User: The target is a DUF4274 domain-containing protein from Alphaproteobacteria: MDYFRNLPNHPEYKTVTRIYKNAAGLDEIIIMTKVHWDYVAWLEAEENIDFAKWVVHFDKNPHEDWTLSHQLIYWLWYDECNRFRQGCKTPNSYPPMGYEGWGDEEWQYSSKN

The starting minibinder is: MEIIIEILKEIDDLDELTDIILKLMDIIRNKGSKGLNPKEQLQFLRELTIIFSEKKREKEKKQ

The two are predicted to dock like this:
């Protein structure tokens, strides 16, 4: 599966971990790239979104094949597309989310369940 | 999946492209993609996001 391996190497895709409370109130390690965390910061600052509540939401509604971090990344991608479709403001500066920060190594290490 | 990606790259109407991408993301999220393992599902979703982002950036440069 080498179709995606030639994607550009970009420093914005470095992996950053943060800790959030899961649905049980326990610490959960969320692994995403800097690009993803920048979008989270934009949502919190400009759209008054409570990302911590979304972490709990997806922990309560798990996907059978994806980790919690992958579900959050999917939601960020979907949220940006959906906001754009509705004519809402979205961030203007944008290296694409999900490039080099999601390599095979990260997929293997992010499978908690 | 390469065929779908190539078709999407040819769509110039950003609203139409966005509608299609959202539908594909929804299908993969809820039902999985036929013949794709989870890594391939996430990689395909990532490629959709890349196409969207590049088209959006192109539109924003014209403003």
């Amino acid at each position: 599966m080498d179709y995606f391996r030639n994607l550009p190497n970009h420093p914005e895709y470095k992996t950053v971990t943060r800790i959030y409370k899961n649905a049980a109130g326990l610490d959960e390690i969320i692994i995403m790239t800097k690009v993803h965390w920048d979008y989270v910061a934009w949502l919190e600052a400009e759209e008054n979104i409570d990302f911590a509540k979304w972490v709990v939401h997806f922990d309560k509604n798990p996907h059978e094949d994806w980790t919690l971090s992958h579900q959050l990344i999917y939601w960020l991608w979907y949220d940006e597309c959906n906001r754009f479709r509705q004519g809402c403001k979205t961030p203007n500066s944008y290296p694409p989310m999900g490039y080099e920060g999601w390599g095979d190594e990260e997929w293997q290490y992010s499978s908690k369940n | 999946m390469e065929i779908i990606i190539e078709i999407l790259k040819e769509i110039d109407d950003l609203d139409e492209l966005t509608d299609i991408i959202l539908k594909l993301m929804d299908i993969i999220r809820n039902k999985g993609s036929k013949g794709l393992n989870p890594k391939e599902q996430l990689q395909f979703l990532r490629e959709l996001t890349i196409i969207f982002s590049e088209k959006k950036r192109e539109k924003e440069k014209k403003q």

How does it sit?

Advisor: Binder helices 2 and 3 lie against an aromatic target surface including W66, Y74, W77, Y78 and F84, with salt bridges to E80, R85 and D104. All structures and outcomes here are computed, and none has been tested experimentally. Residues numbered 63 or higher are the target's; lower ones are the binder's unless stated.

User: The first step is L22E/R29Y/T49F. L22 rests against Y78, C81, N82 and R85, R29 against W66 and Y74, and T49 against W77. What happens?

Advisor: Predicted stability is about unchanged, so the start remains the running best. The binder shifts, E22 forms a salt bridge with R85, Y29 hydrogen-bonds to Q71 and W75, and F49 reaches E80 and Y94. These added contacts don't explain the flat result.

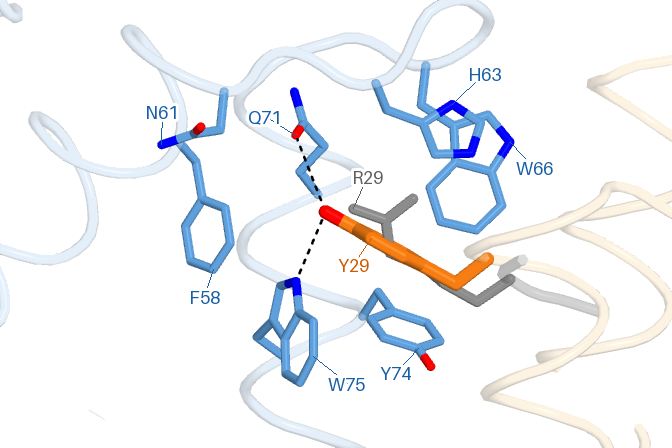
R29Y near target Q71 and W75, with the old side chain gray, the new orange and target residues blue. Only one of the repeated predictions is pictured each time, with dashes for its possible hydrogen bonds; the discussion ignores those that don't recur across predictions.

User: What about D19E/P38W/Q43W? D19 pairs with R85, P38 touches D65 and W107, and Q43 has no regular partner.

Advisor: This is predicted to destabilize the complex greatly, leaving no reliable placement. The bulky tryptophans may be hard to accommodate.

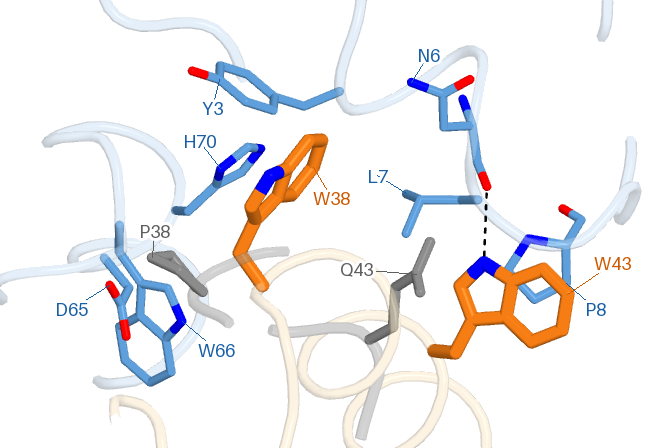
P38W and Q43W with target D65, W66 and H70.

User: And M25W/K39H/R46M? M25 lies against Y74, W77 and Y78, K39 pairs with D104, and R46 hydrogen-bonds to Y99's backbone.

Advisor: Strong destabilization is predicted, with no trustworthy structure. A rigid tryptophan might not fit where flexible methionine nestles among rings, though lost polar contacts could also matter.

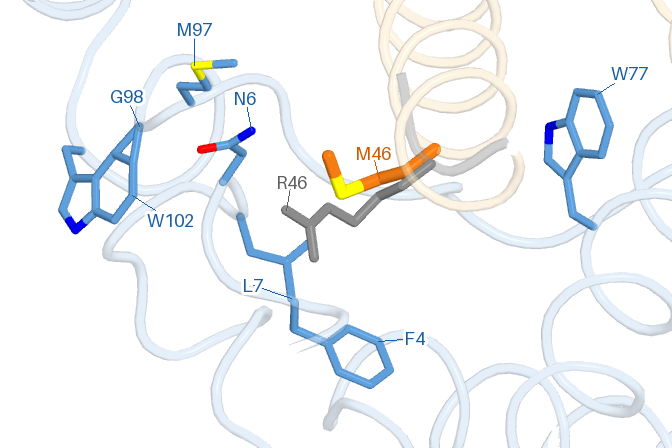
R46M with target W77, G98 and W102.

User: L22Q/R29T/I50A changes L22 beside Y78, R29 beside W66, and I50, which touches Y99. How does it fare?

Advisor: It is predicted to destabilize the complex severely, and the binding position becomes uncertain. Shortening residues 29 and 50 plausibly removes cover from target rings.

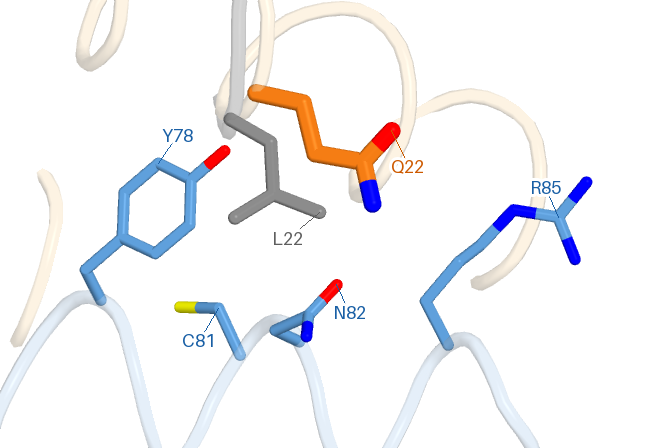
L22Q, laid onto the earlier pose, with target Y78, C81 and R85.

User: What of L14I/D26L/Q43V? L14 touches F84, D26 grazes Y74, and Q43 has no lasting contact.

Advisor: The changes are predicted to destabilize the complex. I14 keeps F84, L26 meets Y78, and V43 stays unengaged. K31 gains salt bridges to E64 and D65, but Q41 loses its hydrogen bond to W66, a possible cost.

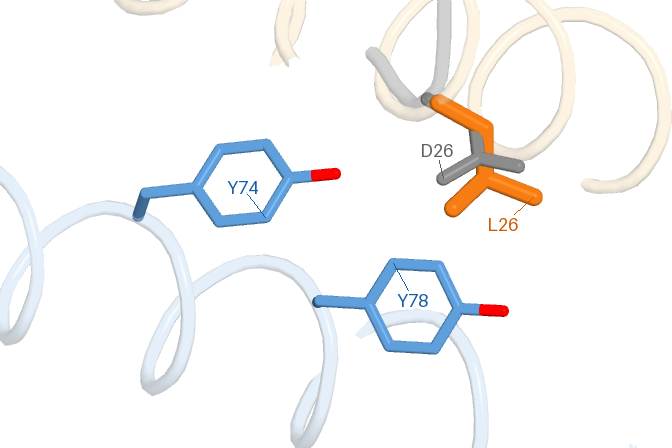
D26L with target Y74 and Y78.

User: Next is R29Q/E47Y/I50Y. R29 covers W66 and Y74, I50 meets Y99, and E47 is uninvolved. What follows?

Advisor: A large destabilization is predicted, without a dependable arrangement. Glutamine may cover those rings less well than arginine, or tyrosine may crowd position 50.

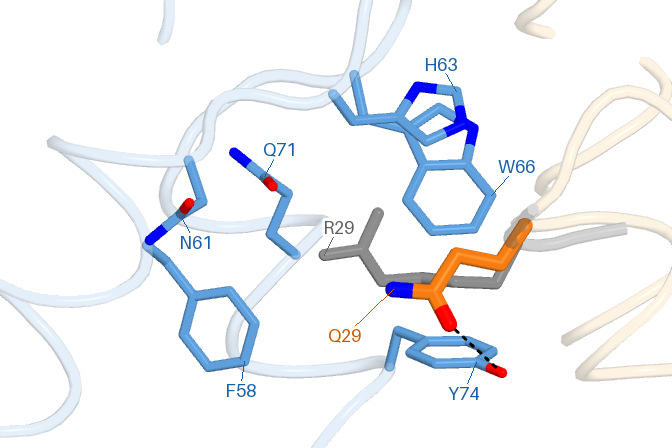
R29Q with target H63, W66 and Y74.

User: How about L22I/R29E/E40D? The first two alter contacts with Y78 and W66 respectively; E40 has no steady partner.

Advisor: The complex is predicted to be heavily destabilized, with no credible placement. Glutamate at 29 could be unwelcome near acidic E64 and D65, but the changes can't be separated.

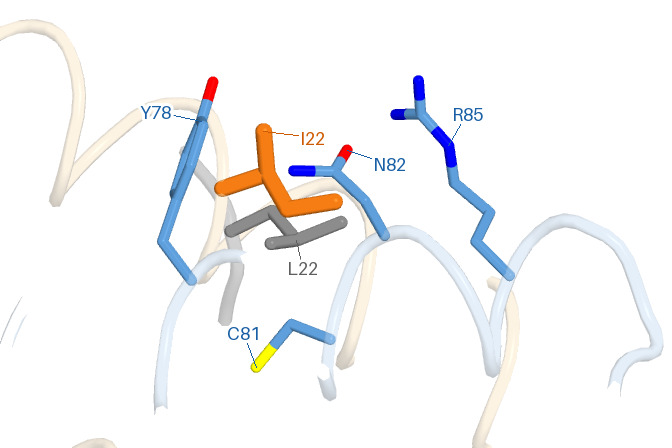
L22I with target Y78, C81 and R85.

User: And T18W/L42P/K56L? T18 touches C81, F84 and R85; L42 touches W66, H70, W102 and W107; K56 bonds to E80, T90 and P91.

Advisor: The prediction is sharp destabilization and no convincing pose. Proline may disrupt helix 3, and leucine cannot supply lysine's salt bridge or side-chain hydrogen bonds.

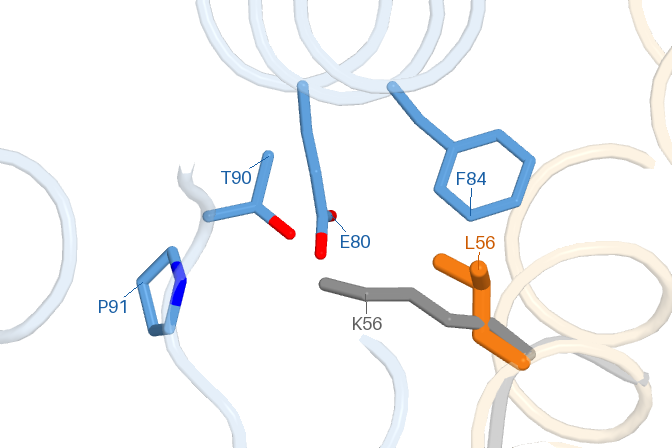
K56L, laid onto the earlier pose, with target E80, T90 and P91.

User: What about I28M/R29K/K39R? I28 brushes W66, R29 lies on W66 and Y74, and K39 pairs with D104.

Advisor: These are predicted to destabilize the complex. K29 keeps arginine's contacts, but M28 disengages, R39 only grazes Q108, and L45 leaves W77. Losing the D104 salt bridge may contribute, even though the charge is conserved.

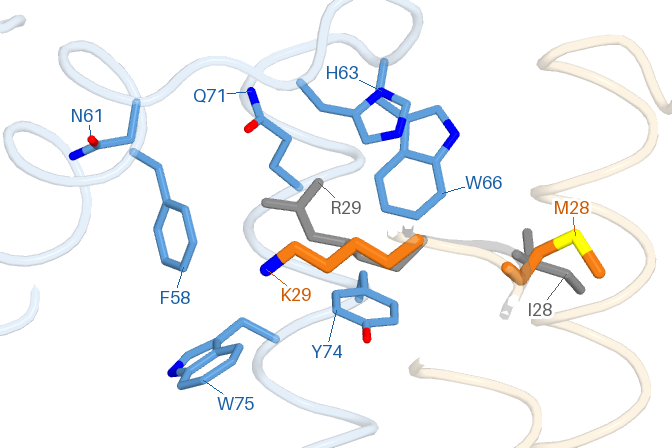
R29K and I28M with target H63, W66 and Y74.

User: Consider R29Y/R46G/T49A, replacing R29 at W66 and Y74, R46 at Y99, and T49 at W77. What is expected?

Advisor: This is predicted to stabilize the complex and becomes the running best. Y29 adds packing with H63 and W75 and hydrogen bonds to Q71 and W75. G46 skims the target, A49 touches W77 and G98, and I21 and L48 reach W77. Since R29Y also appears in the neutral first step, its company seems to matter: small residues at 46 and 49 may let helix 3 settle closer.

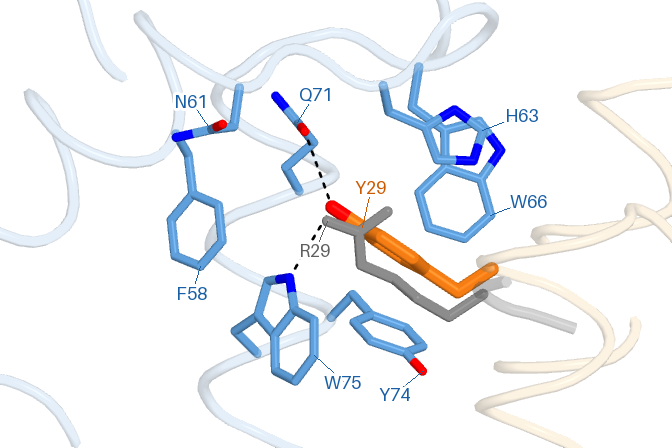
R29Y with target H63, Q71 and W75.

User: From there, what does D26E/F52W/K59W do? D26 grazes Y74 and Y78, F52 touches E80, C81 and F84, and K59 is unengaged.

Advisor: Further stabilization is predicted, making this the running best. The longer E26 hydrogen-bonds to Y78, W52 extends to W77, and W59 lies against F84. Greater reach and broader rings probably suit this aromatic surface, though no single change can take credit.

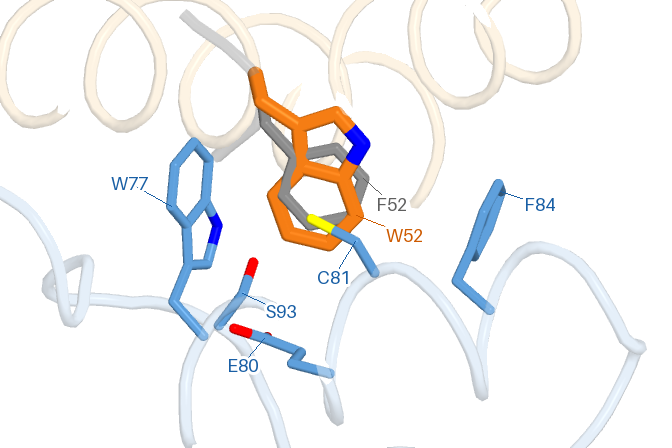
F52W with target W77, E80, C81 and F84.

User: And K9T/L42F/A49P? K9 is off the interface, L42 meets W66, H70 and W102, and A49 meets W77 and G98.

Advisor: The set is predicted to destabilize the complex and is dropped. The binder shifts, F42 moves to the target's N6 and L7, and P49 touches W77 and Y94, while T9 stays clear. Proline may distort helix 3, displacing residue 42.

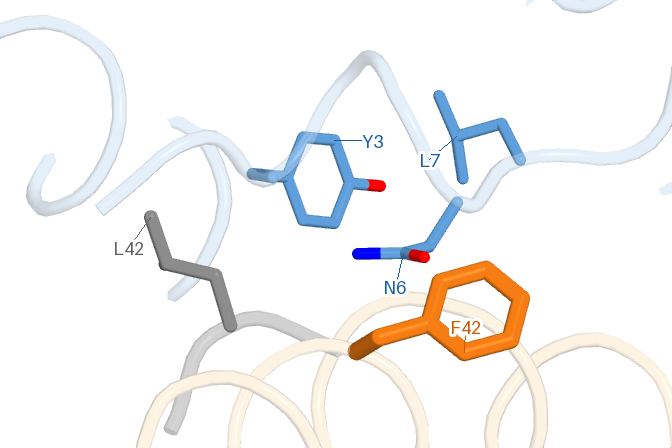
L42F, with the old binder laid onto the new pose, near target Y3, N6 and L7.

User: What about L14H/E26F/E47R? L14 touches F84, E26 bonds to Y78, and E47 has no partner.

Advisor: Predicted stability hardly moves, and the running best stands. H14 keeps F84, F26 only brushes Y74, and R47 stays free. A new salt bridge from D15 to R85 may offset the lost Y78 bond.

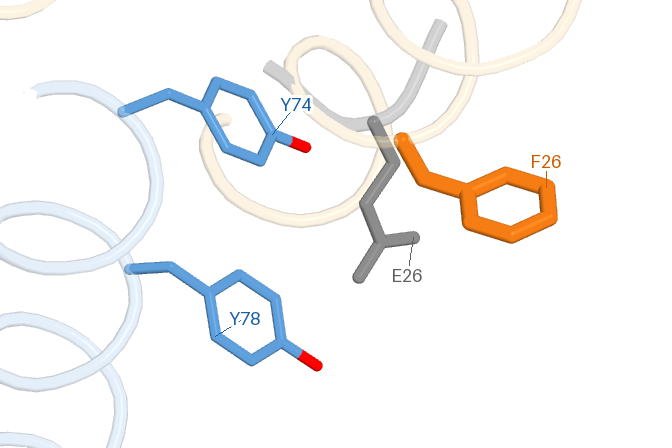
E26F with target Y74 and Y78.

User: How does L22G/Y29S/E60S fare? L22 covers Y78, C81 and R85, Y29 bonds to Q71 and W75, and E60 grazes N92 and S93.

Advisor: It is predicted to destabilize the complex drastically, with no reliable docking. Glycine and serine probably strip away too much of helix 2's packing.

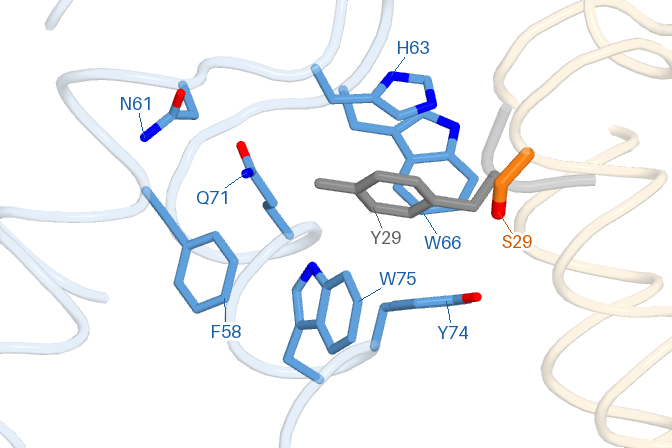
Y29S, laid onto the earlier pose, with target W66, Q71 and W75.

User: And P38V/L42F/L48M/E58K? P38 touches D65, L42 touches W66, H70 and W102, L48 touches W77, and E58 is free.

Advisor: Together they are predicted to stabilize the complex, giving a new running best. V38 adds W66, F42 keeps leucine's partners, M48 stays on W77, and K58 remains free, although Y29 loses its W75 hydrogen bond. Phenylalanine may fill this aromatic site better, which suggests proline was the trouble in its earlier appearance.

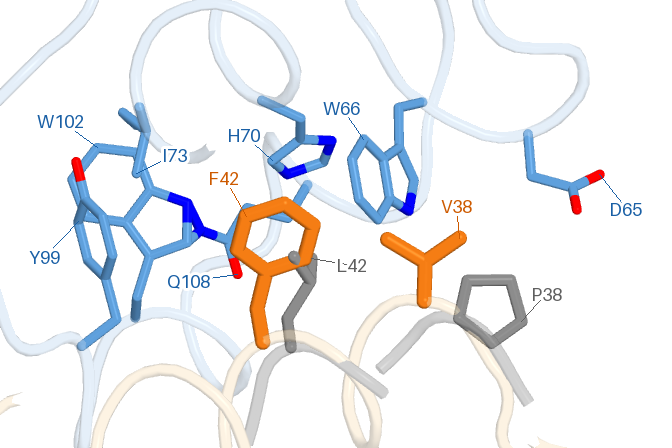
L42F and P38V with target D65, W66, H70 and W102.

User: What of E26L/K31L/I50Y/W52N? E26 bonds to Y78, K31 pairs with E64, I50 touches P96 and E100, and W52 spans W77 to F84.

Advisor: Major destabilization is predicted. The binder shifts, L26 touches Y78 without a hydrogen bond, L31 loses E64, Y50 keeps only P96, and N52 merely skims C81 and F84. Losing the large ring at 52 is a likely contributor.

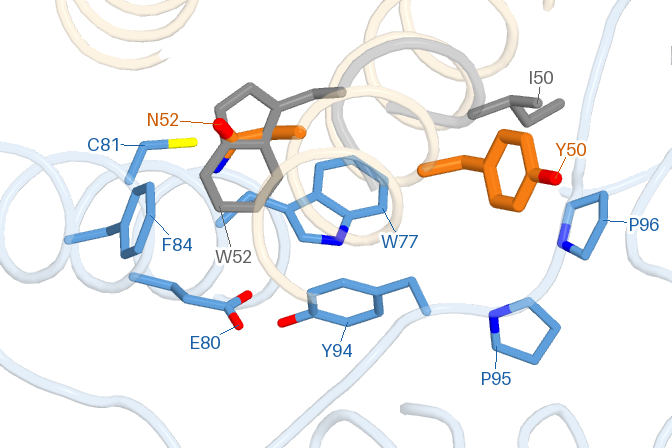
I50Y and W52N with target W77, F84 and P96.

User: And I50L/S53D/K56R? I50 touches P96 and E100, S53 touches P96, and K56 bonds to E80, T90 and P91.

Advisor: This step is predicted to destabilize the complex. The binder shifts, and L50 moves to Y99 and W107. R56 keeps the E80 salt bridge but loses the T90 bond, while D53 sits near E100, where like charges probably repel.

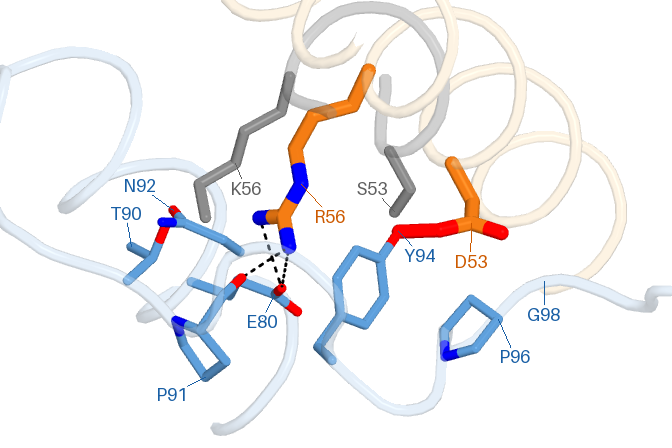
K56R and S53D with target E80, T90 and P96.

User: Which design comes out best overall?

Advisor: The one carrying R29Y/R46G/T49A, D26E/F52W/K59W and P38V/L42F/L48M/E58K. It is predicted to stabilize the complex greatly relative to the start, with a confidently modelled interface: MEIIIEILKEIDDLDELTDIILKLMEIIYNKGSKGLNVKEQFQFLGEMAIIWSEKKRKWEKKQ

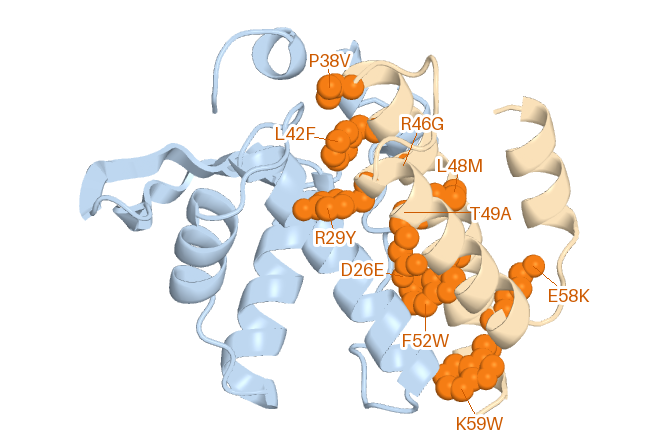
The final complex, with target pale blue, binder pale orange and changed side chains as orange spheres.

User: What does this target want from a binder?

Advisor: The predictions favor covering its aromatic surface with Y29 near W66, Y74 and W75, F42 near H70 and W102, W52 across W77 to F84, and W59 on F84. Aliphatic L22, M25 and M48 pack against Y78 or W77, while small residues seem to suit 46 and 49. Around the edges, they favor lysines at 39 and 56 for D104 and E80. E26 bonds to Y78 but appears replaceable.

They disfavor prolines at 42 or 49, shorter polar residues at 29 or 52, and an acid at 53 near E100. Because changes always come in groups, each of these preferences is an inference.